Side-chain substitutions in a minibinder to a Brassiceae F-box protein

The starting design was a 76-residue minibinder that laid its third strand alongside a strand of the target, an At5g65850-like F-box protein from Brassiceae (the sequence may represent a single domain). All structures and effects on binding described here were computed, and none was measured.

Target sequence: MSTETTVLVCFDVRSEKFSFVKVKTFVIEGTMINYNGKLGFLRAGKSTCAYRSSRIVNLLVLEDIDKQGWSERTFVLPALWEDIVGSAMLGFVGMTRTNEIVMRQVSIEPIPLCLFYFNTERNTVVRVAVEGMDVSEYDSVHIFLDHVENVELM

Starting binder sequence: PIKISDDELKKELAELFGLKDPNKINIDDVKDIFKDADKIEFLREENGGILREISVEKDGINYIIPGFGPHLKSKN

Co-folded model of the target and the binder:
């Protein structure tokens, strides 16, 4: 029985140093985020997508590169998550500096396209429509956290 | 085996990390993982061609070099 080996090669632009961090492969299958200047990963349980039937969000953070110390936090989405999400399948975009987890529609339907902000402190989810965008001609949508008003259409 | 020159590696890493000067990167720490690698992938965003990560398979190990977007900060 072999364990699959993955190594993160991290570059710190300030110190100009590389660090090698061994991880299990399932870690990198989550969504990589910048968690307050640290490497983090978001997962919906064992799924890379959040959707109506999955209320668990895991956040894994590399707290100390030198000691390779990781932390894990688990959030439970609000009980009304199913009503808020509807039939949408959501992917993780990232995490705001105010500790909100941002999720996006993976498909171009339902319209209007929405972002979902999960506030981990208040345990609330807010659906925000992406206004002024006609996405009917595209197969999928990609959004980058630092430019959430820019929607990448595929 | 896939080969990449030192100059090409510096250029790709500078693009990956969002640095204007490739010479700010000392590749001595990482160039061995690229030497005789089984597979090197340059994973880019579709619309901008922005390099997001470099993936290297060598000797049964997967090396992932994350790009500038979700960049890491060390504790220093």
């Amino acid at each position: 029985m072999s364990t699959e080996t993955t190594v993160l090669v991290c570059f710190d632009v300030r110190s100009e140093k590389f660090s090698f961090v061994k991880v299990k492969t399932f870690v990198i299958e989550g969504t990589m985020i910048n968690y307050n200047g640290k490497l983090g990963f978001l997962r919906a349980g064992k799924s890379t997508c959040a959707y109506r039937s999955s209320r668990i969000v895991n956040l894994l953070v590399l707290e100390d590169i030198d000691k390779q110390g990781w932390s894990e936090r688990t959030f439970v989405l609000p009980a009304l998550w199913e009503d808020i999400v509807g039939s949408a399948m959501l992917g993780f975009v990232g995490m705001t500096r105010t500790n909100e987890i941002v999720m996006r529609q993976v498909s171009i339907e339902p319209i209007p396209l929405c972002l979902f902000y999960f506030n981990t402190e208040r345990n609330t989810v807010v659906r925000v429509a992406v206004e002024g965008m006609d996405v009917s001609e595209y197969d999928s949508v990609h959004i980058f956290l630092d430019h959430v008003e820019n929607v990448e259409l595929m | 085996p896939i080969k990449i020159s030192d100059d090409e590696l510096k250029k790709e890493l500078a693009e990956l990390f969002g640095l204007k000067d490739p010479n700010k990167i000392n590749i001595d720490d990482v160039k061995d993982i690229f030497k005789d690698a089984d597979k090197i992938e340059f994973l880019r965003e579709e619309n901008g061609g922005i390099l997001r990560e470099i993936s290297v398979e060598k000797d049964g190990i997967n090396y992932i070099i994350p790009g500038f977007g979700p960049h890491l900060k060390s504790k220093n």

Binder Asn62 and Ile64 made backbone hydrogen bonds to target Thr5, Val7 and Val9. Around this pairing, binder Ile61, Tyr63 and Ile65 covered a nonpolar patch formed by target Val7, Val9 and Phe20, while Pro66 rested against target Met32. Binder Phe17, Ile25, Asp29 and Val30 gathered around target Phe18. Each variant was built on, and compared with, the best design up to that point, called the template. All substitutions were in the binder.

Ser74→Glu/Lys75→Leu left predicted binding essentially unchanged. Neither position, both in the second helix, held a steady contact before or after, although the pose shifted and binder Glu53 reached target Met32. The starting design remained the template.

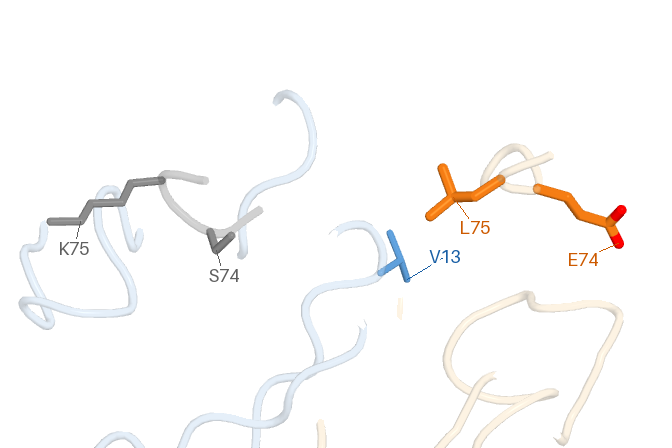
Ser74→Glu/Lys75→Leu near target Val13, with old side chains in gray, new ones in orange and target residues in blue. Here and below, any dashes link polar atoms that lie close in one sampled model; the discussion ignores those that don't recur across predictions.

Glu46→Asp/Lys75→Leu was also neutral in the prediction and was not kept. In a shifted pose, Leu75 found target Gly94 and Leu145, but loop residue Asp46 lay near the like charge of target Asp139. The effects may have cancelled, or both may have been small.

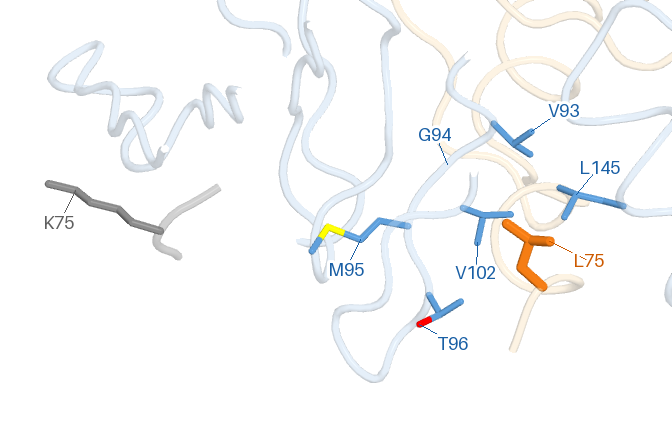
Lys75→Leu with target residues including Gly94 and Leu145.

Gly60→Phe/Ile65→Val produced a large predicted loss. Gly60, in the loop before the pairing strand, had grazed target Thr5, and Ile65 had covered target Val9. The variant could not be placed reliably. Phenylalanine may have restricted the loop, or valine may have covered too little of the patch.

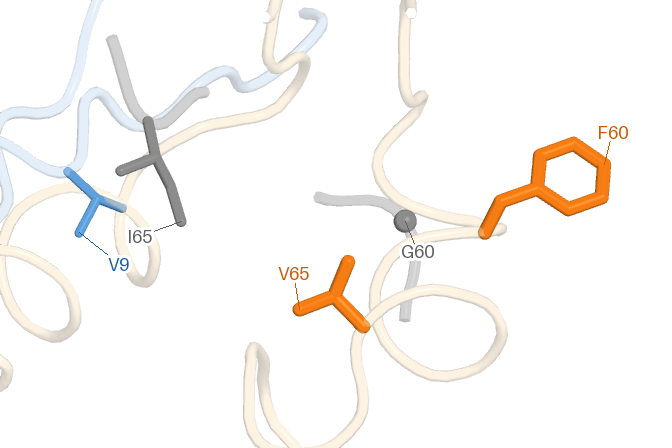
Gly60→Phe/Ile65→Val with target Val9, superimposed on the template pose.

With Gly60→Glu/Leu72→Ile, the predicted loss was again large, and no dependable pose emerged. Leu72, in the second helix, had only brushed target Gly37. Two unlike replacements of Gly60 suggested that the loop needed glycine's backbone freedom, although neither was made alone.

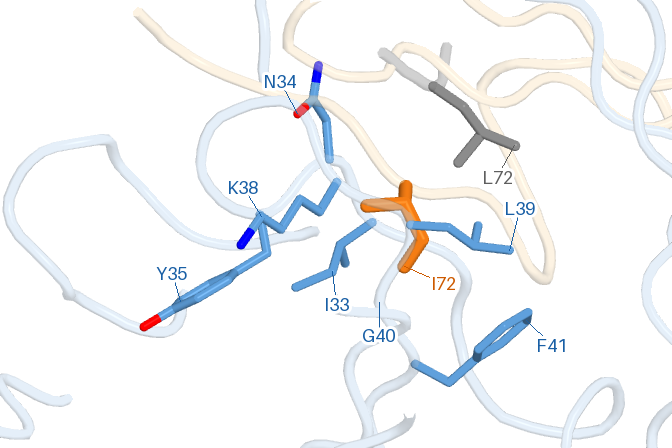
Leu72→Ile with target residues including Asn34, Tyr35 and Lys38.

Ile25→Asp/Glu46→Asp led to a large predicted loss, leaving the binder's placement uncertain. Because Asp46 had been tolerated earlier, the likelier cause was Asp25, which put a charge where a nonpolar loop residue had leaned on target Phe18.

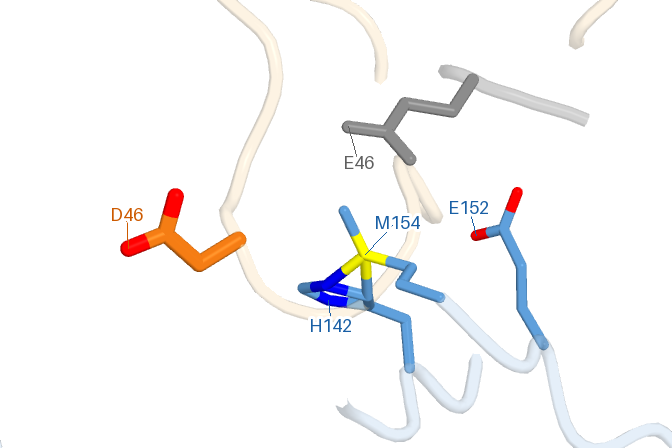
Glu46→Asp with target His142, Glu152 and Met154.

For Asp29→Glu/Glu45→Phe, the result was a large predicted loss. These loop residues had touched target Phe18 and Phe144, respectively. Without a trustworthy model of the new complex, the contacts could not show whether the longer acid or the bulky ring was responsible.

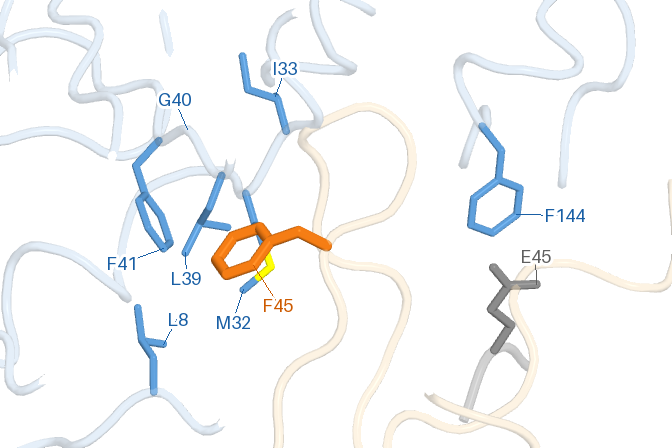
Glu45→Phe with target residues including Met32, Phe41 and Phe144.

Ile64→Thr/Leu72→Val gave a predicted loss. Thr64 preserved the backbone bonds to target Val7 and Val9 and still touched Leu8, but no longer reached Ile28, and Val72 had no steady partner. As the pose moved, binder Ile61 left target Val7, Ile25 left Phe18, and Asn62 lost its bond to Thr5. The larger, nonpolar isoleucine probably helped to seat the strand.

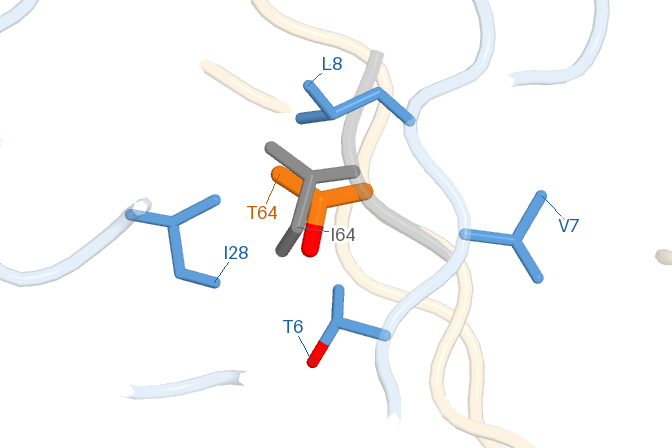
Ile64→Thr with target Thr6, Val7, Leu8 and Ile28.

A large predicted loss followed Tyr63→Asp/Lys75→Leu. Tyr63 had spanned target Val7, Val9 and Phe20, whereas Asp63 held no contact and the binder sat differently. Since Leu75 had been harmless before, the loss probably arose from offering a short, charged side chain to a hydrophobic patch.

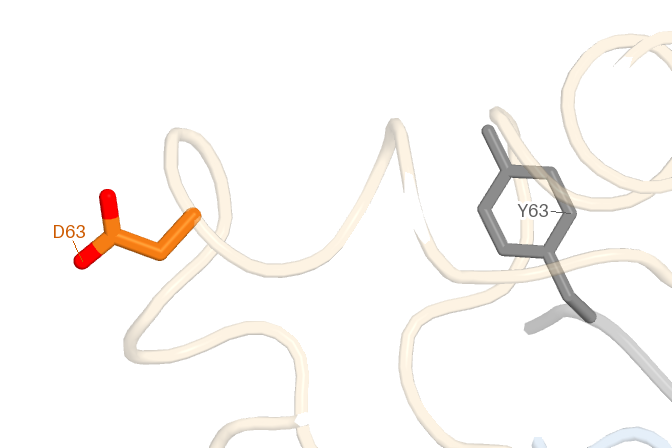
Close-up of Tyr63→Asp, with no target residue near enough to draw.

Ile40→Val/Glu45→Asn made little predicted difference and was set aside. Position 40, in the first strand, stayed clear of the target. Asn45 gave up the contact with target Phe144 and merely skimmed Ile143, suggesting that the original contact contributed little.

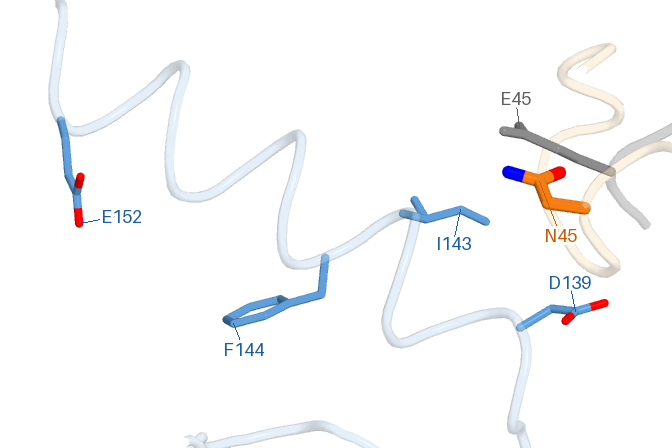
Glu45→Asn with target Asp139, Ile143, Phe144 and Glu152.

Leu19→Ala/Tyr63→Trp resulted in a predicted loss. The binder adopted another pose, in which Trp63 lacked tyrosine's contacts and Ala19 lacked leucine's light touch on target Phe11 and Val13. Aromatic character alone seemed insufficient at position 63, perhaps because tryptophan was too large, though Ala19 may have contributed.

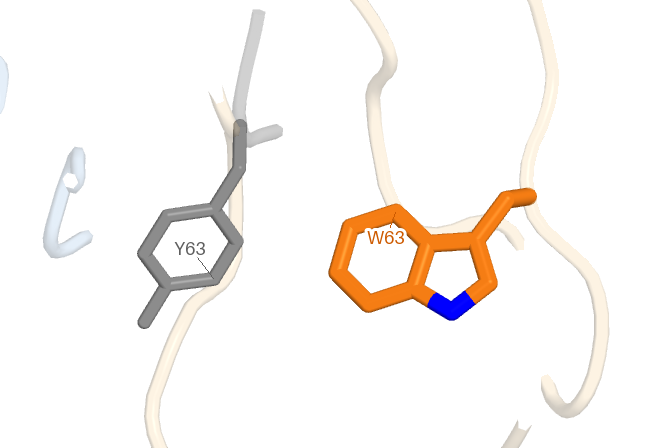
Close-up of Tyr63→Trp, with no target residue within drawing range.

Tyr63→Val/Ser74→Thr brought a large predicted loss. Val63 scarcely reached target Val7 and Val9 and missed Phe20, while binder Ile61 slipped off Val7. Position 74 remained out of contact. Taken together, the replacements of Tyr63 suggested that the patch required a particular size and shape as well as a nonpolar surface.

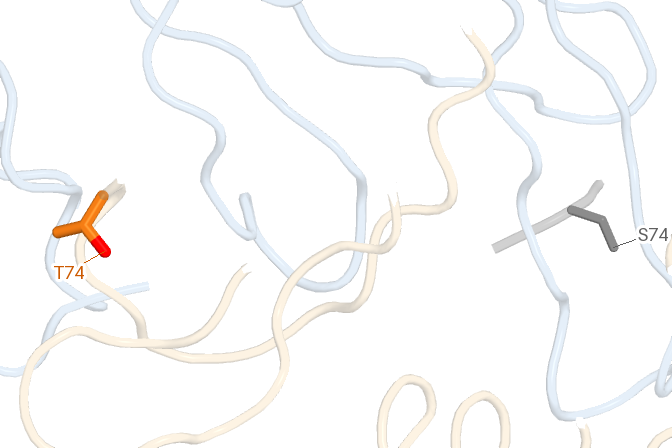
Close-up of Ser74→Thr, with no target residue nearby.

Glu53→Phe/Pro70→Asp gave a predicted gain and became the template. Glu53, in the second strand, had lacked a steady partner, but Phe53 lay against target Met32, whose flexible, sulfur-containing side chain suits an aromatic ring. In the adjusted pose, binder Glu45 also met target Thr31 and Met32 and hydrogen-bonded to the latter's backbone. Position 70, in the second helix, made no steady contact in either form, so Phe53 was the more evident explanation, though it was not isolated.

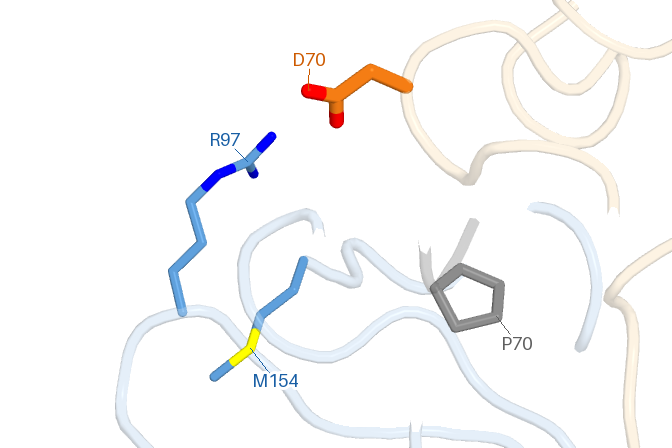
Pro70→Asp with target Arg97 and Met154.

Phe17→Tyr/Glu45→Gln yielded a further predicted gain, and both substitutions were carried forward. Tyr17, in the first helix, maintained the aromatic packing with target Phe11 and Phe18. Gln45 kept the hydrogen bond and packing with target Met32, while binder Asn47 left target Cys49 and bonded to Thr31. A neutral amide may have been easier to bury there than a carboxylate, but the contributions of the two substitutions could not be separated.

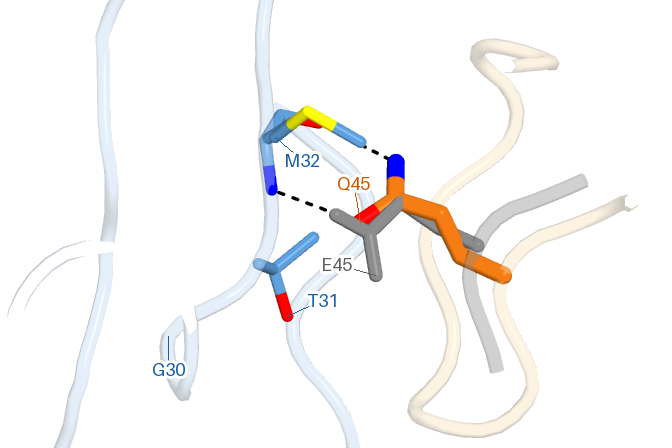
Glu45→Gln with target Gly30, Thr31 and Met32.

Predicted binding held level with Val30→Ile/Lys75→Leu, so the template stood. Ile30 touched target Phe18 and Phe20 just as valine had, and Leu75 had no steady contact. New contacts from binder Arg44 to target His142 and from binder Ile50 to target Leu145 brought no evident benefit.

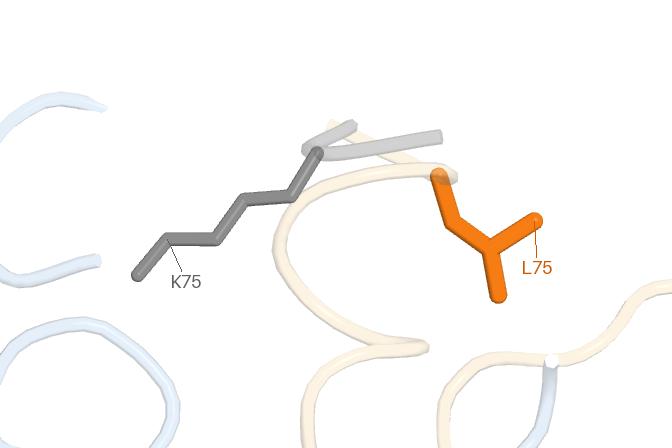
Close-up of Lys75→Leu, with no target residue close enough to show.

Val30→Ile/Gly69→Ala incurred a large predicted loss. The pose shifted, separating binder Ile30, Ile25, Asn47 and Ile61 from their target partners. As Ile30 had just been tolerated, Ala69 was the probable cause. This loop position had no steady contact itself, so glycine may have been needed to shape the turn after the pairing strand.

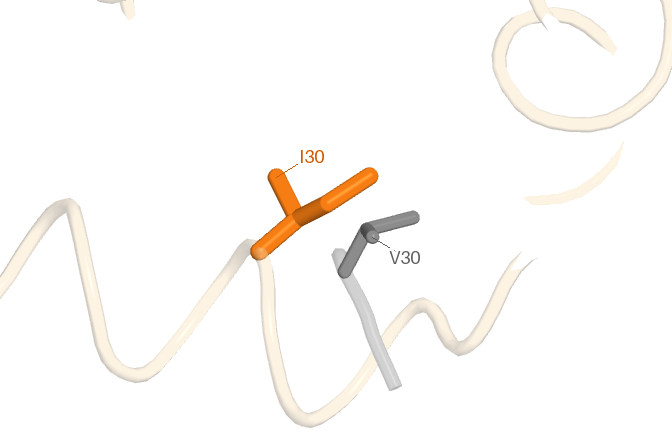
Close-up of Val30→Ile, with no target residue in range.

Leu19→Ile/Ile65→Glu caused a large predicted loss. The binder took a different pose, with neither new residue engaging the target. Loop residue Leu19 had made only glancing contact, so the more plausible cause was the charge introduced where Ile65 had covered target Val9.

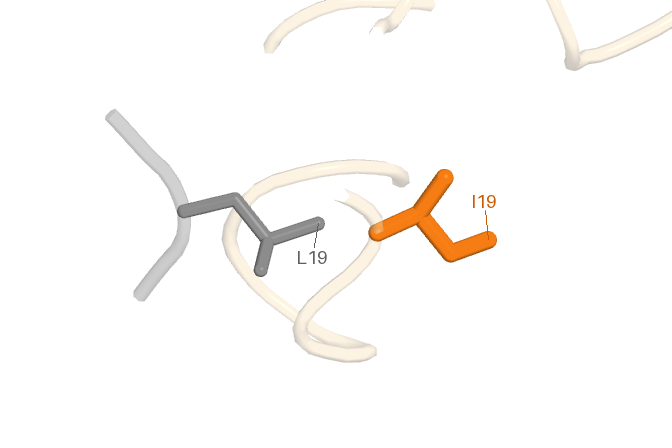
Close-up of Leu19→Ile, with no neighbouring target residue to draw.

The outcome of Pro66→Phe/Lys75→Leu was a large predicted loss. Pro66, in the pairing strand, had fitted against target Met32 and Leu39. Phe66 kept Leu39 but exchanged Met32 for Cys10, while binder Tyr63 lost target Phe20 and Asn47 stopped packing against target Thr31. With Leu75 again out of contact, the bulky ring appeared to have displaced the strand.

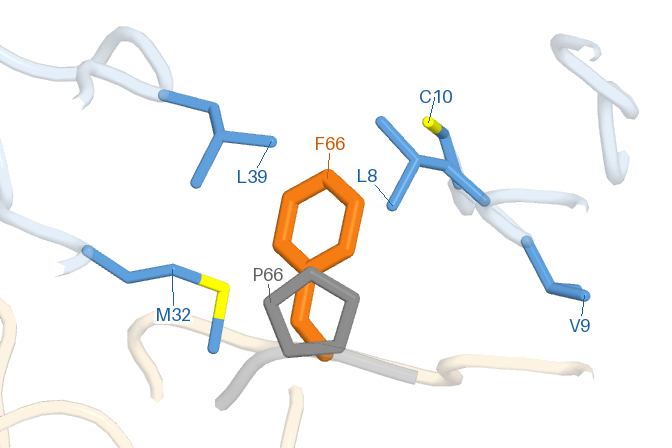
Pro66→Phe with target Leu8, Val9, Cys10, Met32 and Leu39.

Phe53→Arg/Pro66→Gly registered a large predicted loss. Arg53 still touched target Met32, but Gly66 only grazed Val9 and Met32, and binder Tyr63 again parted from target Phe20. A new bond from binder Tyr17 to the backbone of target Val9 did not compensate. Both replacements of Pro66 were consistent with a need for its compact, rigid ring, although losing Phe53 may also have mattered.

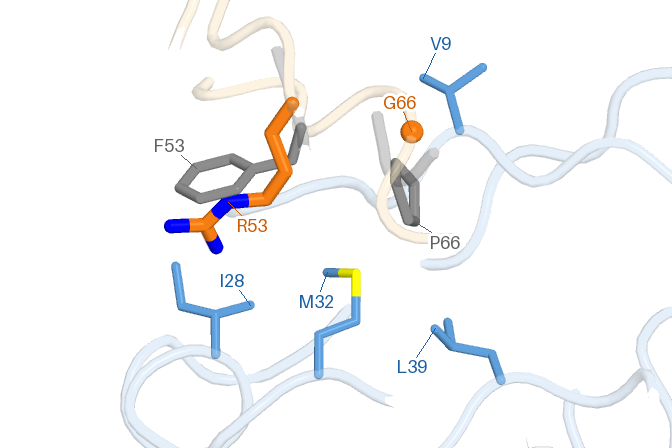
Phe53→Arg/Pro66→Gly with target Val9, Ile28, Met32 and Leu39.

The best design overall carried Phe17→Tyr/Glu45→Gln/Glu53→Phe/Pro70→Asp. It showed a large predicted gain over the start, and its interface was modelled with confidence.

Final binder sequence: PIKISDDELKKELAELYGLKDPNKINIDDVKDIFKDADKIEFLRQENGGILRFISVEKDGINYIIPGFGDHLKSKN

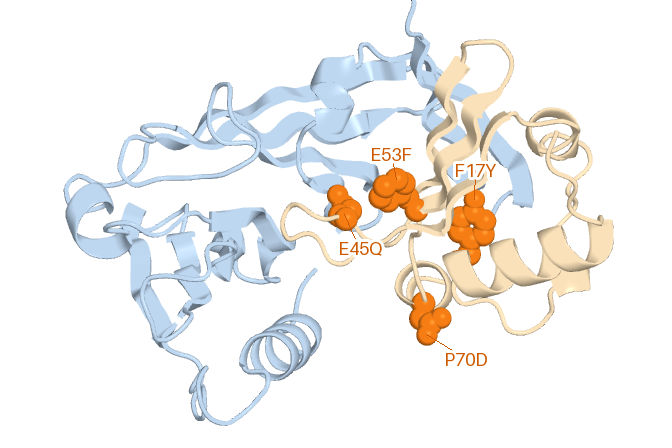
The final complex, with the target in pale blue, the binder in pale orange and side chains that differ from the start as orange spheres.

The predictions favored a binder strand paired through its backbone with target Thr5, Val7 and Val9, and secured by nonpolar side chains: isoleucine at binder positions 61, 64 and 65, tyrosine at 63 and proline at 66. Target Phe11, Phe18 and Phe20 were best served by an aromatic residue at binder position 17 and aliphatic residues at 25 and 30. Around target Thr31 and Met32, the preferred arrangement combined binder Phe53 with the hydrogen-bonding amides of Gln45 and Asn47. The final model also included a salt bridge from binder Arg44 to target Glu149 and backbone bonding from binder Gly49 to target Phe92, neither probed by substitution. The predictions argued against charges at binder positions 25, 63 and 65, against resizing Tyr63 or Pro66, and, more tentatively, against replacing Gly60 or Gly69 on either side of the pairing strand.